Minibinder design against bacterial 5-hydroxyisourate hydrolase

This site on bacterial 5-hydroxyisourate hydrolase posed a mixed chemical problem: its strands and loops presented leucines and aromatic rings among polar groups, so a binder had to cover greasy surface without leaving buried polar atoms unpaired. All structures and binding effects here were computed, not measured, and may be mistaken.

Target sequence: MSKISTHALDLTRGRPAAGLGVRLLHQGKLLTEITTNADGRSEAPLALDPATGDYQIEFSVGPYYRQLGIDSPFLETVPIAFRVTAGESYHIPLSFTPWAYSTYRGS

Starting binder: DEDEREEIRRVMIQMLRQLIRAARELGDREFAREFLRVLRMLRRVRNEEEFERGRREFVRVLERFSEEHNVAFQFSINQ

Predicted complex (target, then binder):
């Protein structure tokens, strides 16, 4: 089974981003909305056997930092747009501060 | 845990390489040197204390750079 998954790392605190809002859209339509767990992941994949097409993951970085009492005056929502081919799996990680983010897999 | 620290360290190193380039393109040699110093700190990390010191410096220098130039940074790489 193929899937779409994510892993969020809070560089400001040096740990996984627990409690980060994540939305997955398929061709502009909301497909999945979750809050990351203690490991900075979704409990289930964001999508199973995703259809071919255009997707976007939206990470609510601003609200995340504000609920922790940390200023986030610039980044609010971080969008990552990508194309899916059915039958293939996609892992879209996010590492972030209030001013920068990366979708690089460090492993 | 150790695996998570190593992943965070590698991500910060990758971001720093691009931040050094960005600082140079903006003509800001002072910040290019500061980012390079932090890059070297993170490359030499041997334990948790050294990791946390490097991470705090990364966050501090990045915040100052972003405020100075009124910019934010997006990084991605092809695998």
């Amino acid at each position: 089974m193929s899937k779409i998954s994510t892993h969020a790392l809070d560089l400001t605190r040096g740990r996984p981003a627990a409690g980060l809002g994540v939305r997955l859209l398929h061709q502009g339509k909301l497909l999945t909305e979750i809050t990351t767990n203690a490991d900075g992941r979704s409990e289930a994949p964001l999508a199973l056997d995703p259809a071919t097409g255009d997707y976007q993951i939206e990470f609510s970085v601003g609200p995340y930092y504000r609920q922790l009492g940390i200023d986030s005056p610039f980044l609010e929502t971080v969008p990552i747009a990508f194309r899916v081919t059915a039958g293939e799996s996609y892992h879209i990680p996010l590492s972030f501060t209030p001013w920068a983010y990366s979708t690089y897999r460090g492993s | 845990d150790e695996d998570e620290r190593e992943e965070i360290r590698r991500v910060m190193i990758q971001m720093l390489r691009q931040l050094i380039r960005a600082a140079r393109e903006l003509g800001d040699r002072e910040f290019a040197r500061e980012f390079l110093r932090v890059l070297r700190m993170l490359r030499r990390v041997r334990n948790e204390e050294e990791f946390e010191r490097g991470r705090r410096e990364f966050v501090r220098v990045l915040e100052r750079f972003s405020e100075e130039h009124n910019v934010a940074f997006q990084f991605s790489i092809n695998q």

The binder had 79 residues, forming three helices and a C-terminal strand. Each round made replacements in the reference, the best design up to then, and was compared with it.

Round 1 made Arg10Trp/Gln14Leu in the first helix, where Arg10 had hydrogen-bonded to the backbone of target Gly106 and Gln14 had rested on target Tyr104. Versus the reference, the variant was probably a far weaker binder. Neither new residue held a steady contact, although binder Ile77 gained a backbone bond to target Thr103. Hydrophobic side chains may have been poor substitutes for long polar ones here.

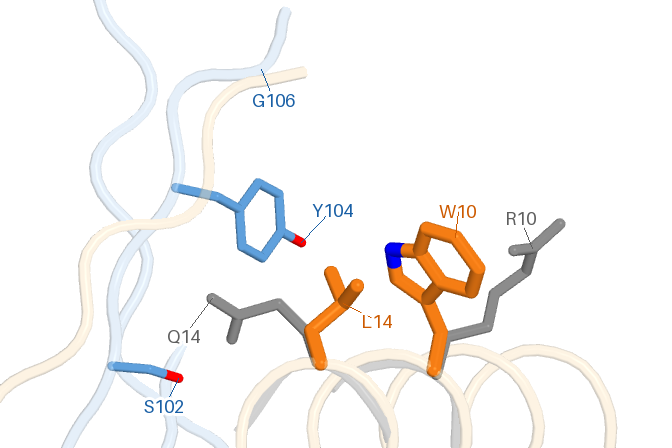
Arg10Trp/Gln14Leu near target Ser102, Tyr104 and Gly106, with old side chains gray, new ones orange and target residues blue. These views use one predicted model apiece and draw its polar contacts as dashes; the description keeps to bonds found in a majority of the models.

Round 2 tried Met12Trp/Ile77Val. Met12 had touched target Leu11, and Ile77 target Tyr104. Predicted binding trailed the reference by a wide margin. No reliable pose emerged, so crowding of Leu11 by the bulky indole was only a guess.

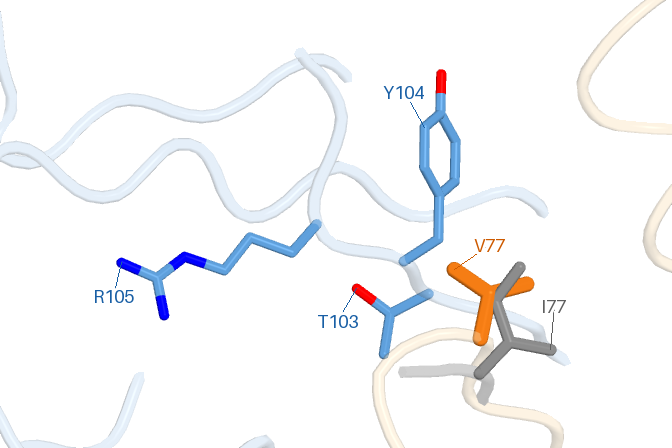
Ile77Val with target Thr103, Tyr104 and Arg105.

Round 3 introduced Glu63Lys in the third helix, where the glutamate had lain against target Trp99. The variant was rated a probable improvement and became the reference. Lysine kept that contact, and binder Met15 additionally reached target Tyr101. An electron-rich indole plausibly suited a neighboring cation better than a carboxylate.

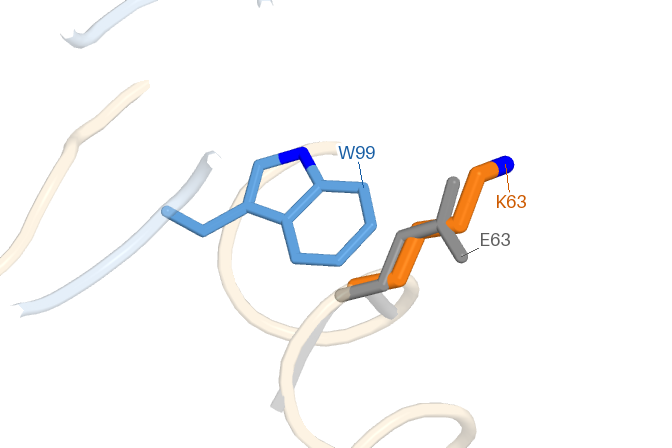
Glu63Lys beside target Trp99.

Round 4 made Val59Thr, at a third-helix residue touching target Thr12 and Trp99. Against the reference, this was probably the weaker binder. Threonine kept both contacts, but binder Arg55 lost its packing on target Gly14. The shape hardly changed, suggesting a cost for putting a hydroxyl where a methyl had been.

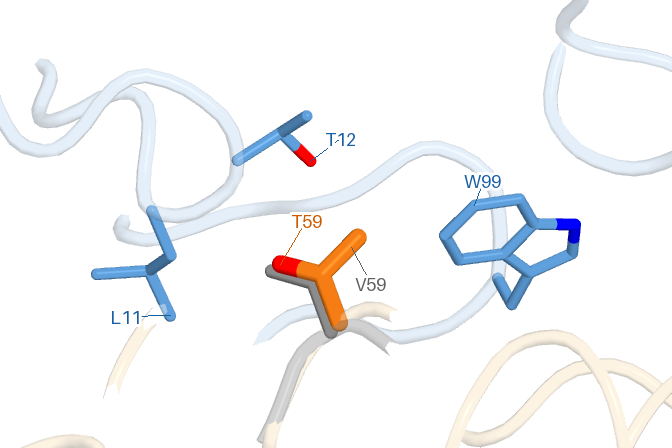
Val59Thr among target Leu11, Thr12 and Trp99.

Round 5 combined Arg10Lys/Lys63Glu/Phe75Val. Arg10 had bonded to target Gly106 and Lys63 had touched target Trp99, while Phe75, in the strand, had paired with the backbone of target Tyr101 and Thr103 and covered Ser102. Modelled binding fell short of the reference. Val75 and Glu63 preserved their contacts and binder Glu67 reached Trp99, but Lys10 held none and binder Gln14 left target Tyr104. Undoing round 3 likely contributed.

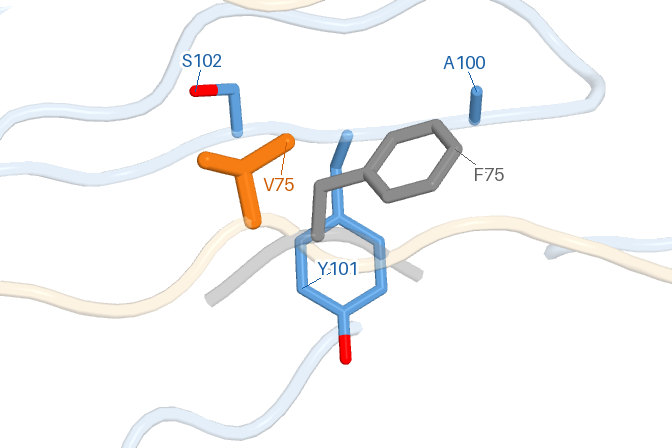
Phe75Val opposite target Ala100, Tyr101 and Ser102.

Round 6 tested Arg10Tyr/Ser66Asp, replacing the arginine bonded to target Gly106 and a third-helix serine against target Trp99. The prediction marked it as a much worse binder. Tyr10 found no lasting partner, binder Gln14 lost target Tyr104, and Asp66 stayed on Trp99. Either the missing arginine or a carboxylate beside the indole could have been responsible.

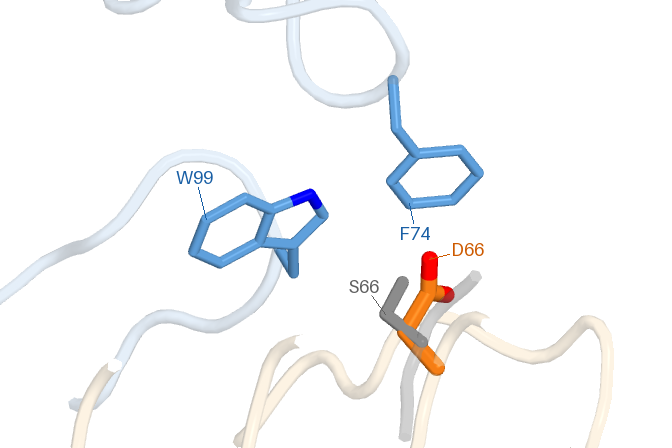
Ser66Asp near target Phe74 and Trp99.

Round 7 made Ser66Ala/Ser76Thr. Ser66 had contacted target Trp99, and Ser76 had only grazed target Thr103. The variant was probably as good a binder as the reference, which was retained. Both contacts persisted; binder Ile77 gained a backbone bond to Thr103 while binder Gln14 lost target Tyr104. The hydroxyl at 66 appeared dispensable.

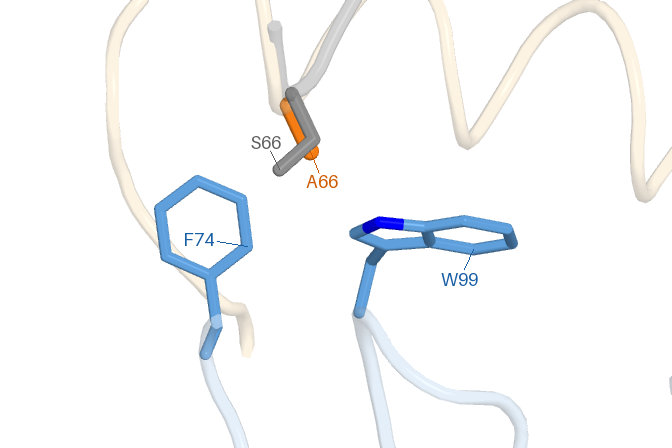
Ser66Ala near target Phe74 and Trp99.

Round 8 introduced Phe75Lys, at the strand residue bonded to target Tyr101 and Thr103 and lying over Ser102. Predicted binding surpassed that of the reference, and the replacement was carried forward. Yet Lys75 made no steady contact, and binder Phe73 lost its backbone bonds to target Trp99 and Tyr101. The strand seemed to have come loose, and the contacts did not explain the gain.

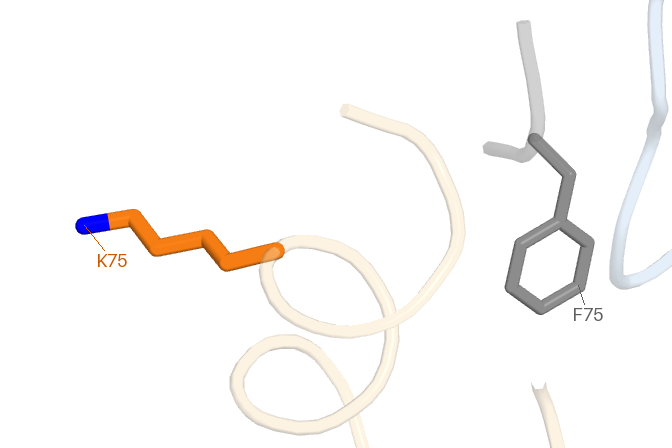
Phe75Lys, with the old binder overlaid on the new pose and no target residue close enough to draw.

Round 9 combined Glu4Thr/Glu34Gln/Val71Gln. Glu4, in the first helix, had touched target Pro16 and sat near target Asp39. Glu34, in the second, had lacked a steady partner, and loop residue Val71 had brushed target Phe74. The variant was judged a likely better binder and became the reference. Thr4 kept Pro16, neither glutamine engaged the target, and binder Glu7 reached target Ser107. Relief of repulsion from Asp39 was a plausible cause, though never isolated.

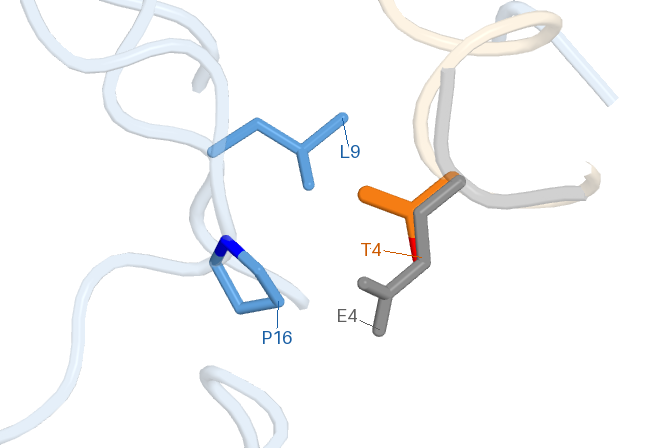
Glu4Thr near target Leu9 and Pro16.

Round 10 tried Ile77Leu, at a strand position that by then had no stable contact. Versus the reference, this was probably an equally good binder, and it was not adopted. Leucine merely skimmed target Ala100 and Tyr101, presumably too lightly to matter.

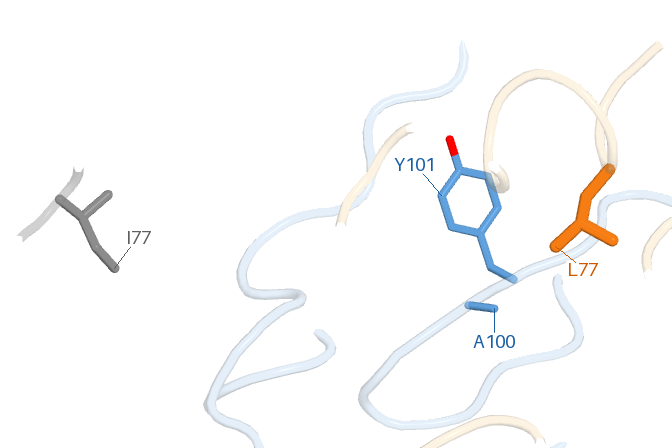
Ile77Leu near target Ala100 and Tyr101, with the old binder overlaid on the new pose.

Round 11 made Gln74Gly/Lys75Met, at two strand residues without steady target contacts. Computed binding exceeded that of the reference, and both were kept. The pose shifted: Met75 paired with the backbone of target Tyr101 and Thr103 and packed on Ser102, while Gly74 grazed Tyr101. Binder Val59 gained target Thr12 and binder Ala72 gained target Phe74 and Leu75, as binder Glu7 and Arg10 released the target's C-terminus. An uncharged side chain at 75 may have helped reseat the strand, though glycine's share was unknown.

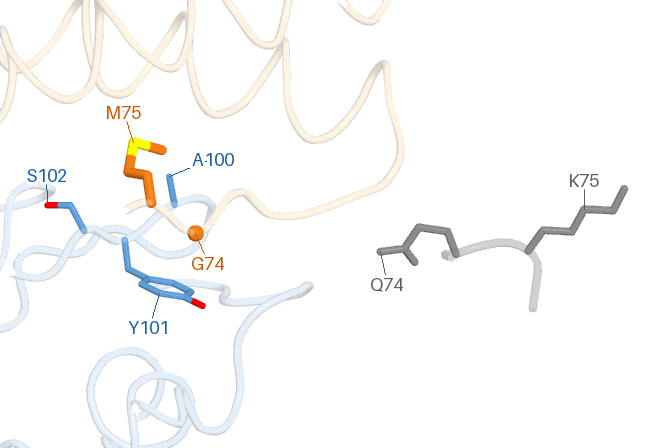
Gln74Gly/Lys75Met alongside target Ala100, Tyr101 and Ser102, with the old binder overlaid on the new pose.

Round 12 tested Arg44Asn, at a second-helix residue with no persistent contact. It was rated a probably neutral change and left out. Asparagine also stayed clear of the target, which likely explained the tolerance, although binder Gln79 picked up target Tyr104.

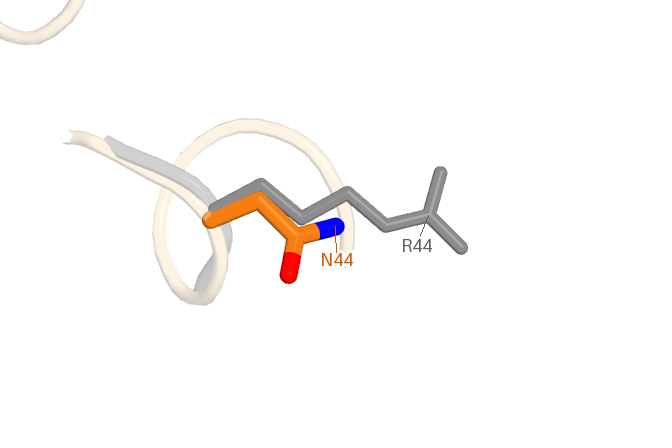
Arg44Asn, with no target residue close enough to draw.

Round 13 applied Ser66Ala/Ser76Thr to the newer reference, where the serines still touched target Trp99 and, faintly, Thr103. The variant was expected to bind about equally well and was not kept. Contacts were unchanged, consistent with both replacements being conservative.

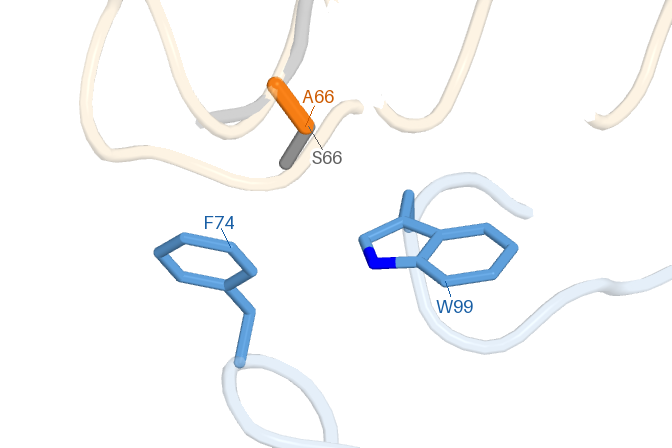
Ser66Ala beside target Phe74 and Trp99.

Round 14 made Ser66Phe, at the same serine facing target Trp99. Predicted binding lagged behind the reference. The phenyl ring touched Trp99, but binder Val59 and Ala72 both lost it, and Ala72 also lost target Leu75. The large side chain apparently displaced its neighbors.

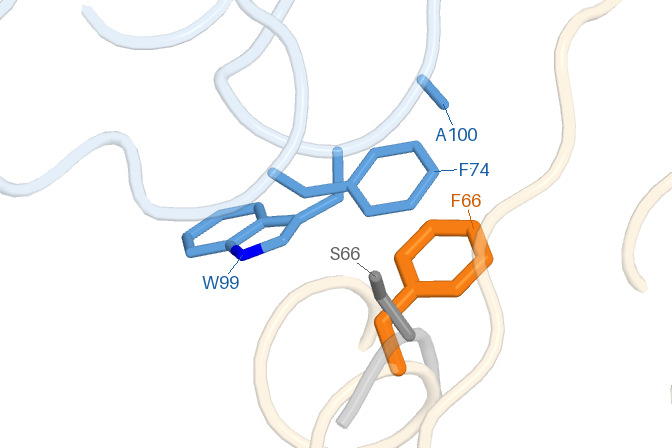
Ser66Phe among target Phe74, Trp99 and Ala100.

Round 15 combined Asp1Ser/Ser66Ala/Ile77Leu. N-terminal Asp1 had lacked a steady contact, Ser66 had touched target Trp99, and Ile77 had formed a backbone bond with target Thr103. The prediction indicated a neutral change, so the reference stood. Ser1 remained free, Ala66 kept Trp99, and Leu77 kept the bond while adding packing on target Ser102, seemingly worth little.

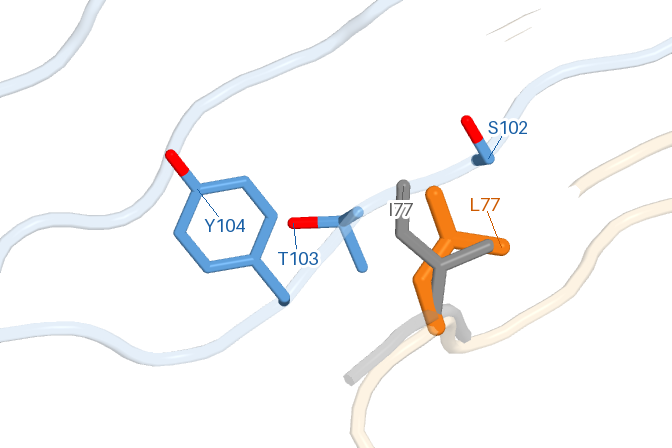
Ile77Leu near target Ser102, Thr103 and Tyr104.

Round 16 tried Arg56Lys/Ile77Leu. Arg56, in the third helix, had no regular partner, and Ile77 had bonded to target Thr103. The variant probably matched the reference as a binder and was set aside. Lys56 stayed unengaged, and Leu77 again kept the bond and reached target Ser102. Both replacements preserved their chemistry, which may explain the tie.

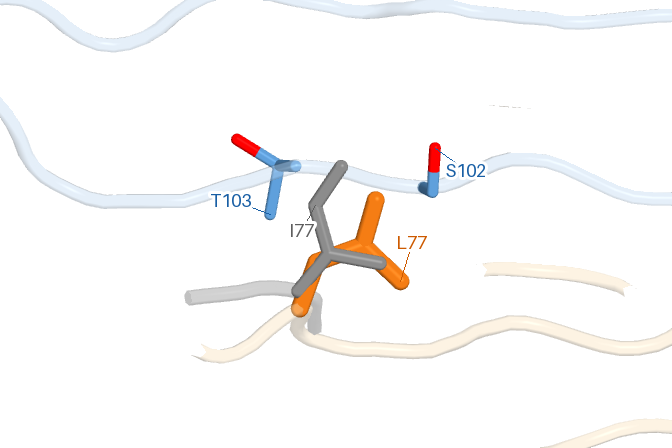
Ile77Leu beside target Ser102 and Thr103.

Round 17 made Leu62Ile/Ser66Asp/Ile77His. Leu62, in the third helix, had contacted target Thr97, Trp99 and Ala100; Ser66 had touched Trp99, and Ile77 had bonded to target Thr103. Modelled binding fell far below the reference. Asp66 stayed on Trp99, and His77 kept its bond and added target Tyr104. However, Ile62 lost Thr97, binder Val59 lost target Thr12 and Trp99, and binder Arg55 lost target Gly14. Branching at 62 or charge at 66 may have unsettled the helix.

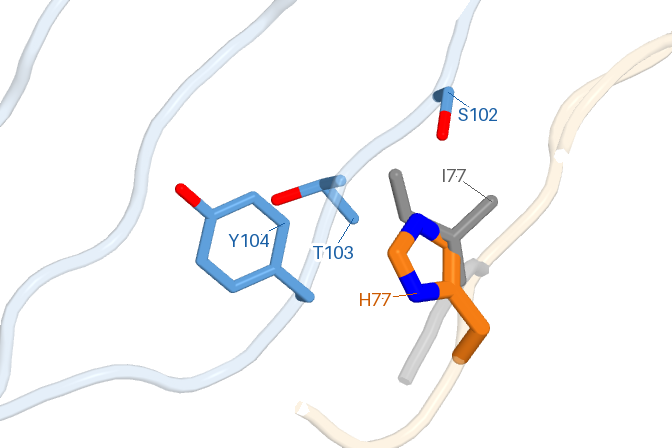
Ile77His near target Ser102, Thr103 and Tyr104.

Round 18 combined Glu7Arg/Phe73Leu/Ser76Tyr. Glu7, in the first helix, had rested on target Leu9; in the strand, Phe73 had paired with target Trp99 and Tyr101, and Ser76 had grazed target Thr103. The variant was judged a probably worse binder. Leu73 kept the backbone bonds and Tyr76 packed on Thr103, but binder Leu62 and Ala72 lost Trp99. Arg7 retained Leu9 while approaching target Arg41, so repulsion and looser packing were both candidate causes.

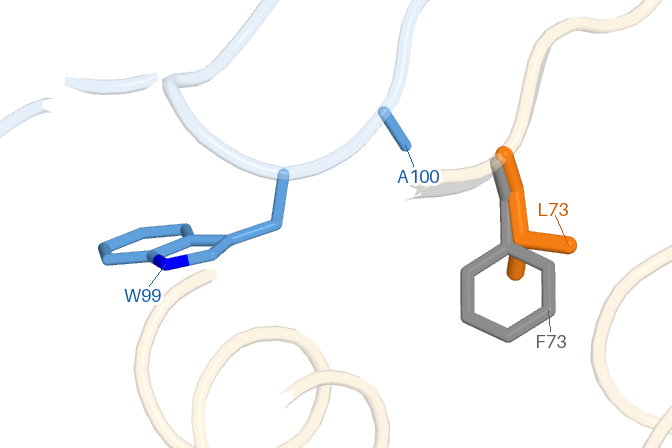
Phe73Leu beside target Trp99 and Ala100.

The best design was that of round 11, carrying Glu4Thr/Glu34Gln/Glu63Lys/Val71Gln/Gln74Gly/Phe75Met relative to the start. It had a confidently modelled interface and was predicted to bind far better than the starting binder.

Final binder: DEDTREEIRRVMIQMLRQLIRAARELGDREFARQFLRVLRMLRRVRNEEEFERGRREFVRVLKRFSEEHNQAFGMSINQ

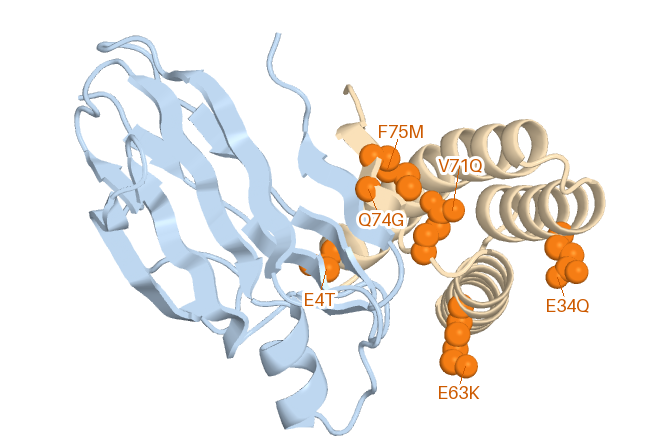
The final complex, with the target pale blue, the binder pale orange and side chains that differ from the start as orange spheres.

Overall, the predictions favored a binder that enclosed target Trp99 with nonpolar Val59, Leu62 and Ala72, lysine rather than glutamate at 63, and a small neutral residue at 66. Binder Ile8, Met12 and Met15 covered target Leu11 with aliphatic surface, and Arg55 bonded to the backbone of target Thr12, though none was varied alone. Binder positions 73, 75 and 77 paired with the target backbone from Trp99 to Thr103, with methionine at 75 and either isoleucine or leucine at 77; round 8 showed that this pairing alone did not decide predicted binding.

The predictions argued against threonine at binder position 59 and phenylalanine at 66. On evidence from combined replacements only, they also disfavored aspartate at 66, tryptophan at 12, loss of Arg10 in the early pose, and like charges facing target Asp39 or Arg41.